The target was a VapC family toxin from a type II toxin-antitoxin system of Spirosomataceae: MIYFDTDVLINYLIEQDSVKNQKAIQLYQEASKNGVFFCSLLCLQEAAFVLARLKVSANDIKTMVDGLMTSQTVNYDVVNYRRAIELARKIGFQNINDCIHTALAETHCKELYTFNQSDFKKIQKHTQLK

The starting binder was an antibody Fv: VH: EVQLQESGPSLVKPSQTLSLTCSVTGDFIVFNTWSWIRKFPGNKLEYMGYISLLGRTYYHPSLKSRISITRDTSKNQYYLQLNSVTTEDTATYYCASLNEIVWGAGTTVTVSS VL: DIVLTQSPATLSVTPGDSVSLSCRASQSVENLFHWYQQKSHESPRLLIKYATTLASGIPSRFSGSGSGTDFTLSINSVETEDFGMYFCQQAYSRLLTFGGGTKLEIK

Backbone model:
């Protein structure tokens, strides 16, 4: 499974940066075709919030987040949260959501896709995710 | 399945405004861009421009002074207006979407003197 | 504008021949590049997306290769239904552009 972070999902769903949009479309289509697409309810929650701030209609937001939900979509649990706290203790709690994404990806996936390399570069020192 | 269908007049007089509608039907993914493309006699394709889900537009530089692409999300419709047409605007017009790479059936518009 | 130059303008071939169509971009488009087929009186049909990925429902005799500036569409053993126009398209720039087309015709 491949974990798609919220930034990749937003760039898939709407065009803000043309190149990132096209790359996100390609990444999603390939992962979906191969049955390896994964995102969490935290990703969908963050995506819904960002889409609302961008003035996307409520009906479109519902269609988008429902369309990304799969039988593999899960929420984090106490074990994931505790792992995220240990990561945040090392890299800073201002990145707690990225630490939760990482903890979920460690549990369910082998890879994590992001366009925000600088934030995840700090986390990479403390995880075996690619 | 998503379907795109162009509609509008098949004949427009020079100096008038060409107005076309793209209607979107079927089960679907919300498109992040909606595009207009035309094919001239002689098989040359021209990408005219698009409107994004956020309402931003991008137009071909040669059309920028004459083109408008708009949408009505309540009707699932997207519109092309091309002002001050000449016989050189005679073409088959297509609506399309980039995220699914889907094209409408096309509509032929003749601009006659 | 990113200019796409297709060559040759026309290919005359016999069914069963294998052919290659070329498209060159004026600057790198990475792999954000697509191939279309258009037969008379029809809408364009996606053949290859992202330079190399075969579109759904397209026969395996079609393939795409290349990246950056030089791209090739190959048809292995041309069939009679393959005759028509072929266009390349880049999706790297917001101002999308097409090549001038290659006509594949029976000899």
């Amino acid at each position: 499974m491949i974990y798609f972070d919220t930034d990749v999902l937003i760039n898939y769903l709407i065009e803000q940066d043309s190149v990132k949009n096209q790359k996100a479309i390609q990444l999603y289509q390939e992962a979906s075709k191969n049955g390896v697409f994964f995102c969490s309810l935290l990703c969908l929650q963050e995506a819904a919030f960002v889409l609302a701030r961008l003035k996307v209609s409520a009906n479109d937001i519902k269609t988008m987040v429902d369309g990304l939900m799969t039988s593999q979509t899960v929420n984090y649990d106490v074990v994931n949260y505790r792992r995220a706290i240990e990561l945040a203790r090392k890299i800073g709690f201002q990145n707690i959501n990225d630490c939760i994404h990482t903890a979920l990806a460690e549990t369910h996936c082998k890879e994590l896709y992001t366009f925000n390399q600088s934030d995840f570069k700090k986390i990479q020192k403390h995880t075996q995710l690619k | 399945e998503v379907q795109l269908q162009e509609s509008g007049p098949s004949l427009v007089k020079p100096s008038q405004t060409l107005s076309l509608t793209c209607s979107v039907t079927g089960d679907f993914i919300v498109f992040n861009t909606w595009s207009w493309i035309r094919k001239f006699p002689g098989n040359k394709l021209e990408y005219m421009g698009y409107i994004s889900l956020l309402g931003r537009t991008y137009y071909h530089p040669s059309l920028k002074s004459r083109i408008s692409i708009t949408r009505d999300t309540s009707k699932n419709q997207y519109y092309l207006q091309l002002n001050s047409v000449t016989t050189e605007d005679t073409a088959t017009y297509y609506c399309a979407s980039l995220n699914e790479i889907v094209w409408g059936a096309g509509t032929t518009v003749t601009v006659s003197s | 504008d990113i200019v796409l130059t297709q060559s040759p303008a026309t290919l005359s071939v016999t069914p069963g021949d294998s052919v290659s169509l070329s498209c060159r971009a004026s600057q790198s488009v990475e792999n954000l590049f697509h191939w279309y087929q258009q037969k008379s009186h029809e809408s364009p049909r996606l053949l290859i997306k992202y330079a190399t990925t075969l579109a759904s429902g397209i026969p395996s005799r079609f393939s795409g290769s290349g990246s950056g500036t030089d791209f090739t569409l190959s048809i292995n053993s041309v069939e009679t239904e393959d005759f028509g126009m072929y266009f390349c398209q880049q999706a790297y720039s917001r101002l999308l552009t097409f090549g001038g087309g290659t006509k594949l015709e029976i000899k």

The site spanned several helices and the loop from I14 to D17. The heavy chain met Y12, I14, E15, I25, D60 and T63, while the light chain lay against V19, Q22, K23 and Q26 and also reached E15. Numbering is sequential along each chain; antibody residues are marked heavy or light, and unmarked residues are the target's.

All structures and changes in binding described here were computed, not measured. Each round was made from, and compared with, the best design so far, called the template.

## Round 1: heavy V30I + E100D

Heavy V30 in CDR-H1 rested against D60 and T63, whereas heavy E100 in CDR-H3 had no steady partner. Predicted binding was essentially unchanged, and the template stayed. The isoleucine kept only D60 and the aspartate grazed Q29. Gains and losses elsewhere may have cancelled.

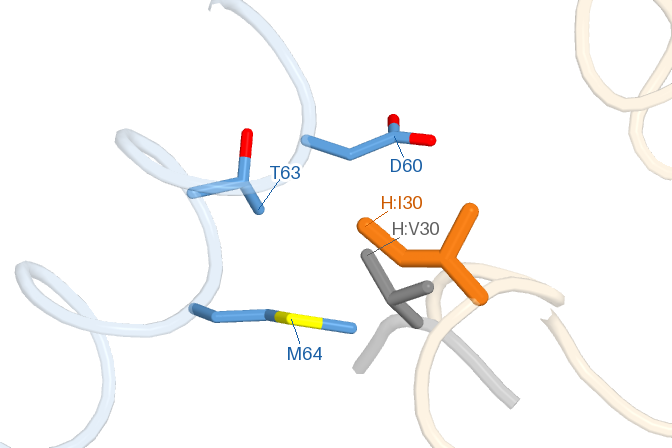
Heavy V30I near D60, T63 and M64, with the old side chain gray, the new one orange and the target blue. The close-ups each come from a single predicted structure, whose polar contacts are dashed; only those that persist from model to model count as bonds in the text.

## Round 2: heavy V30K + light L32V

Alongside heavy V30, this round changed light L32, which lay against V19 and Q22 from CDR-L1. The variant was less likely to bind, by the model, and was dropped. No reliable pose emerged. Either a charge at a packing position or the shortened leucine could have been responsible.

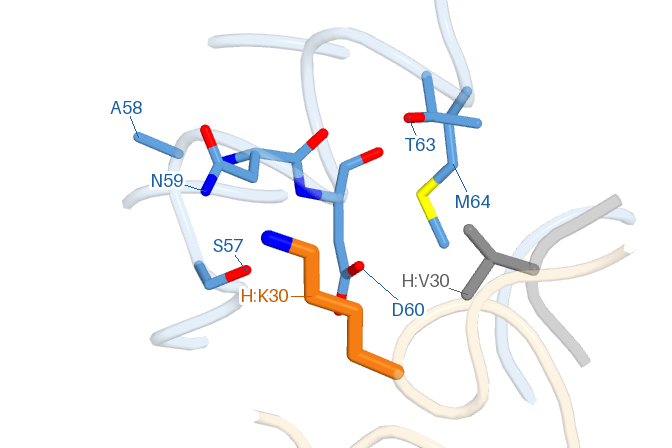
Heavy V30K, laid onto the template's pose, near D60, T63 and M64.

## Round 3: heavy N99Q

Heavy N99 in CDR-H3 touched I25 and hydrogen-bonded to Q29 through its backbone. Predicted binding stayed about level, so the template remained. Glutamine kept both interactions, suggesting room for a longer amide but little benefit from it alone.

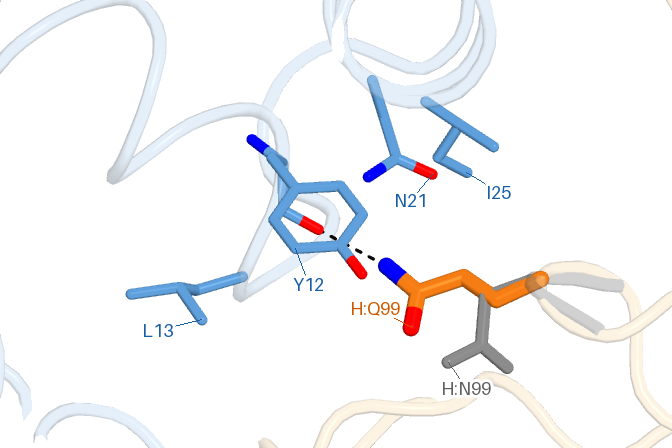
Heavy N99Q near Y12, L13, N21 and I25.

## Round 4: heavy I29V + light L32A + light T53R

Heavy I29 made no steady contact, light L32 covered V19 and Q22, and light T53 skimmed target E30. The combination was predicted to weaken binding and was discarded. Its pose was uncertain. As in round 2, shrinking light L32 may have removed useful nonpolar surface, although that change was never tested alone.

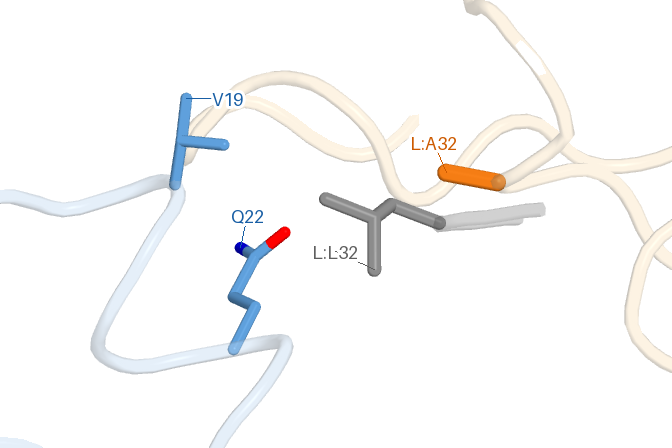
Light L32A beside V19 and Q22.

## Round 5: light E30S

Light E30 in CDR-L1 formed a salt bridge with K23. With serine there, predicted binding was reduced and the template stood. The model found no dependable pose, plausibly because a short, neutral side chain could not replace the charge pairing.

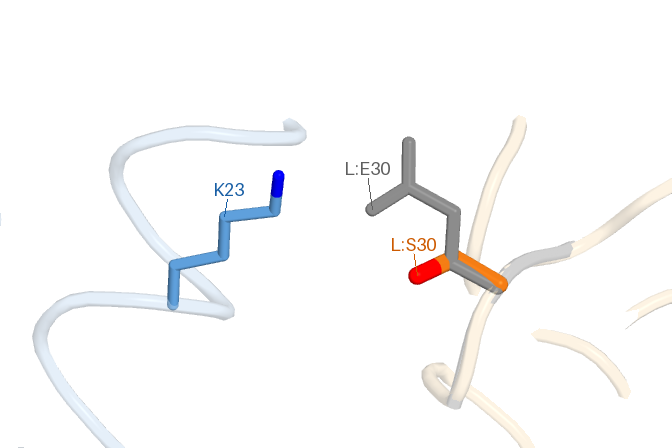
Light E30S, laid onto the template's pose, beside K23.

## Round 6: light A91M

Light A91 in CDR-L3 sat against Q22. The substitution was predicted to diminish binding and was not kept. The complex could not be placed with confidence; methionine may have been too long for the available space.

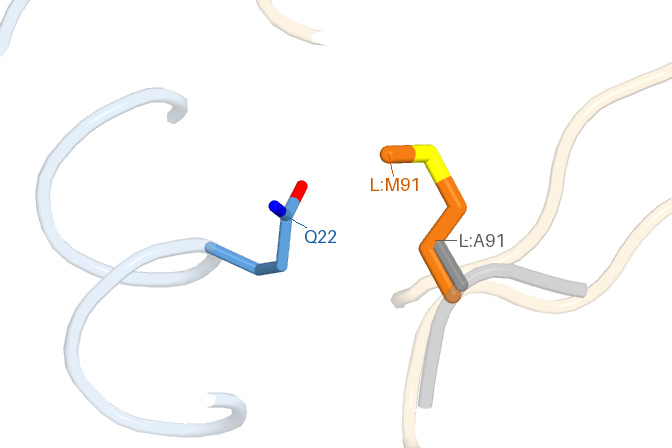
Light A91M beside Q22.

## Round 7: heavy N32G + light E30Q

Heavy N32 touched I14 and hydrogen-bonded to N21 and the Y12 backbone, while light E30 paired with K23. The model rated this variant less likely to bind, and it was set aside without a settled pose. Glycine cannot make side-chain hydrogen bonds, but losing the light-chain charge, as in round 5, might have been enough.

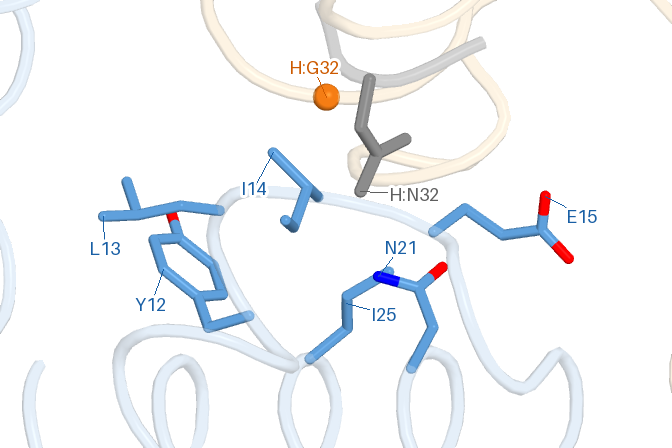
Heavy N32G near Y12, I14 and N21.

## Round 8: heavy F31M

Heavy F31 in CDR-H1 had no lasting contact with the target. Methionine was predicted to strengthen binding, and this design became the template. The new residue settled against T63 and M64, and heavy L53 gained L13, although heavy N32 lost its bond to Y12. A flexible side chain probably fitted this helical surface better than a rigid ring.

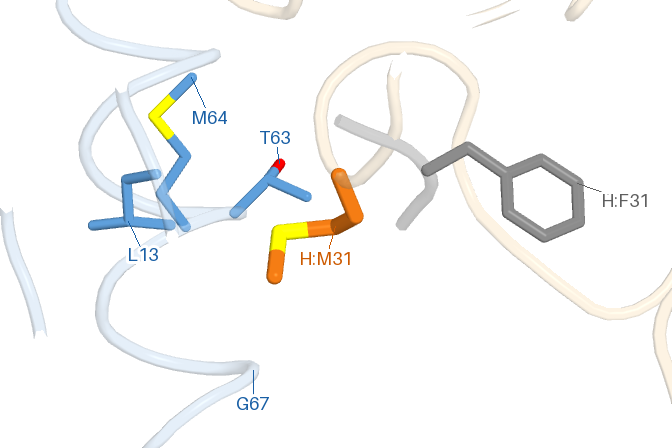
Heavy F31M near L13, T63, M64 and G67, with the old binder laid onto the new pose.

## Round 9: heavy L53M + light L96F

Heavy L53 in CDR-H2 contacted L13 and M64; light L96 in CDR-L3 had no steady partner. The modelled interface improved greatly, and both substitutions were carried forward. The methionine lay against Y12 and L13, while the phenylalanine just reached Q22. E15 exchanged heavy Y50 and its light R94 salt bridge for hydrogen bonds to heavy S52 and heavy Y58 and a salt bridge to heavy R56. Better hydrophobic fit and this rearranged network may both have helped, but neither substitution could be credited alone.

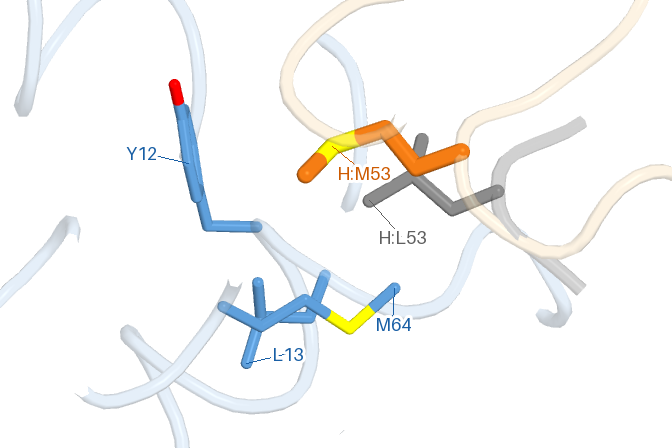
Heavy L53M near Y12, L13 and M64.

## Round 10: heavy L54T + L98V + N99Q

Heavy L54 leaned on I14, heavy L98 brushed Q22, and heavy N99 met I25 and Q29. Together the substitutions were predicted to boost binding, giving a new template. Threonine touched V56, valine grazed Q22 and I25, and glutamine lay against Y12 and I25. At E15, heavy Y50 returned while heavy S52 and heavy Y58 lost contacts. Since heavy N99Q alone had been neutral earlier, the gain may have depended on its companions or the altered template.

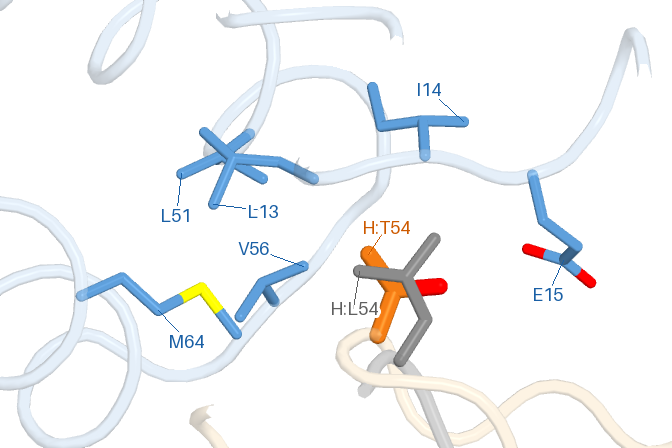
Heavy L54T near I14, E15 and V56.

## Round 11: light A91N

Light A91 still rested on Q22. Predicted binding hardly moved with asparagine, and the template was retained. The amide added a hydrogen bond to Q22, perhaps merely offsetting the cost of shedding water. Being shorter than methionine, it apparently fitted.

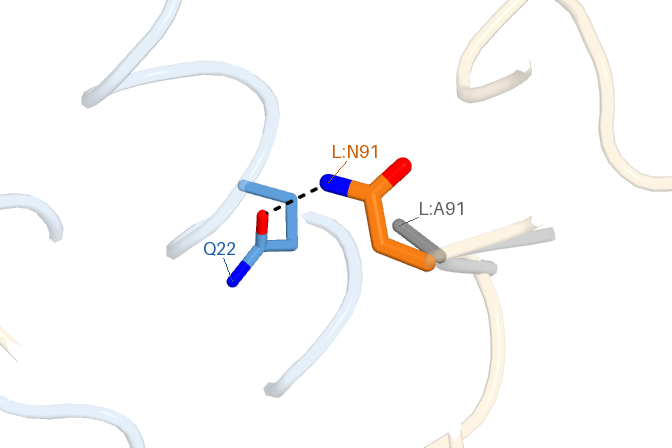
Light A91N beside Q22.

## Round 12: light Y50N

Light Y50 in CDR-L2 lay against Q26. The modelled interface deteriorated, so the tyrosine stayed. Asparagine kept the contact and added a hydrogen bond to Q26, which suggested that the ring's broad surface was worth more than that bond.

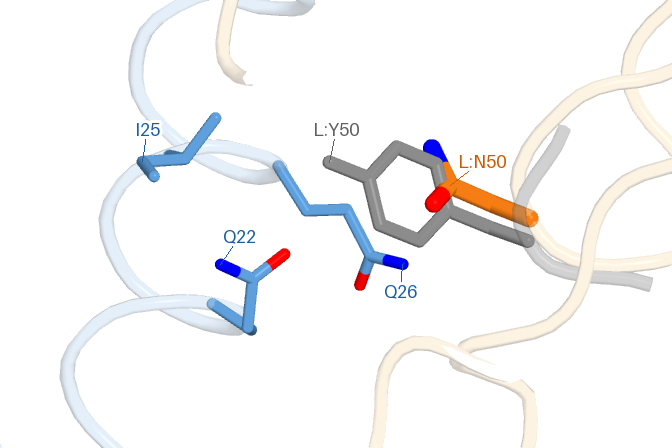
Light Y50N near Q22, I25 and Q26.

## Round 13: light Y50L + F96E

Light Y50 covered Q26, and light F96 lightly touched Q22. Predicted binding was sharply reduced, and the variant was rejected. Both replacements kept those contacts, but light A91 lost Q22. Removing the tyrosine ring may again have hurt, and glutamate may have put an unpaired charge in a sheltered spot; their shares could not be separated.

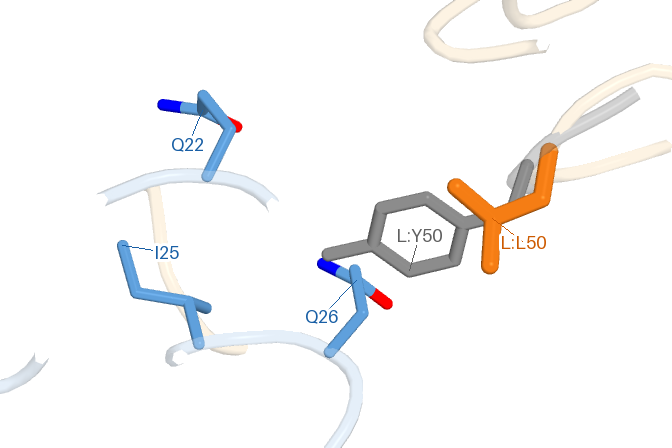
Light Y50L near Q22, I25 and Q26.

## Round 14: heavy F28N + S52A

Heavy F28 in CDR-H1 contacted T63, and heavy S52 in CDR-H2 only grazed E15. Predicted binding was improved, and both substitutions were kept. Asparagine held T63 and alanine fitted against E15. Heavy T54 gained I14 and a hydrogen bond to E15, heavy M53 gained M64, and heavy Y50 left E15. The smaller residues may have let the loops sit closer, though similar shifts around E15 brought no gain in round 11.

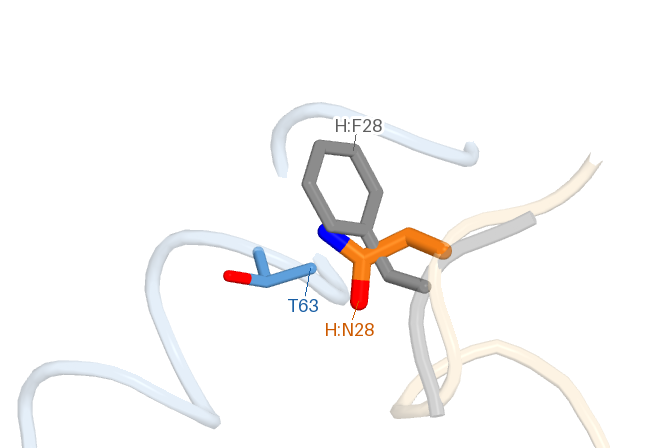
Heavy F28N beside T63.

## What the target wants

The round 14 design was the best overall, with a confidently modelled interface and far better predicted binding than the start: VH: EVQLQESGPSLVKPSQTLSLTCSVTGDNIVMNTWSWIRKFPGNKLEYMGYIAMTGRTYYHPSLKSRISITRDTSKNQYYLQLNSVTTEDTATYYCASVQEIVWGAGTTVTVSS VL: DIVLTQSPATLSVTPGDSVSLSCRASQSVENLFHWYQQKSHESPRLLIKYATTLASGIPSRFSGSGSGTDFTLSINSVETEDFGMYFCQQAYSRLFTFGGGTKLEIK

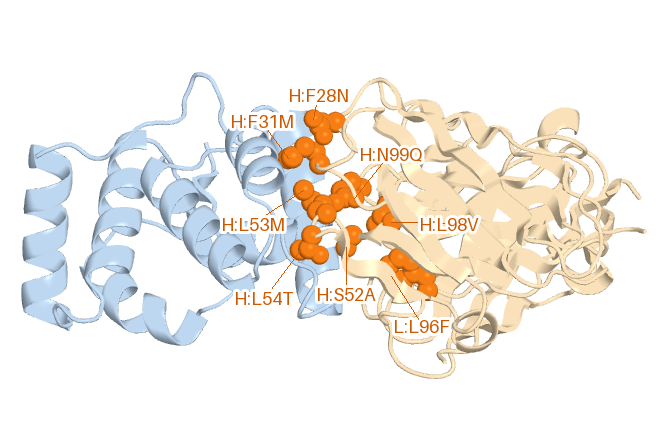
The final complex, with the target pale blue, the binder pale orange and side chains that differ from the start as orange spheres.

The predictions favored flexible hydrophobic side chains on the patch formed by Y12, L13, T63 and M64, supplied by heavy M31 and heavy M53, with heavy V30 alongside. Target charges were matched: E15 by heavy R56, supported by hydrogen bonds from heavy T54 and heavy Y58; D60 by heavy R71; and K23 by light E30.

Along the V19 to Q26 helix, they favored packing surface: leucine at light 32, aromatic rings at light 50 and light 96, and a compact residue at light 91. Of these, light 32 and light 96 were changed only in combinations, so their roles were less certain. The predictions argued against neutralizing light E30, placing a long side chain at light 91, or trading the light Y50 ring for a hydrogen bond, and more tentatively against lysine at heavy 30 or glutamate at light 96.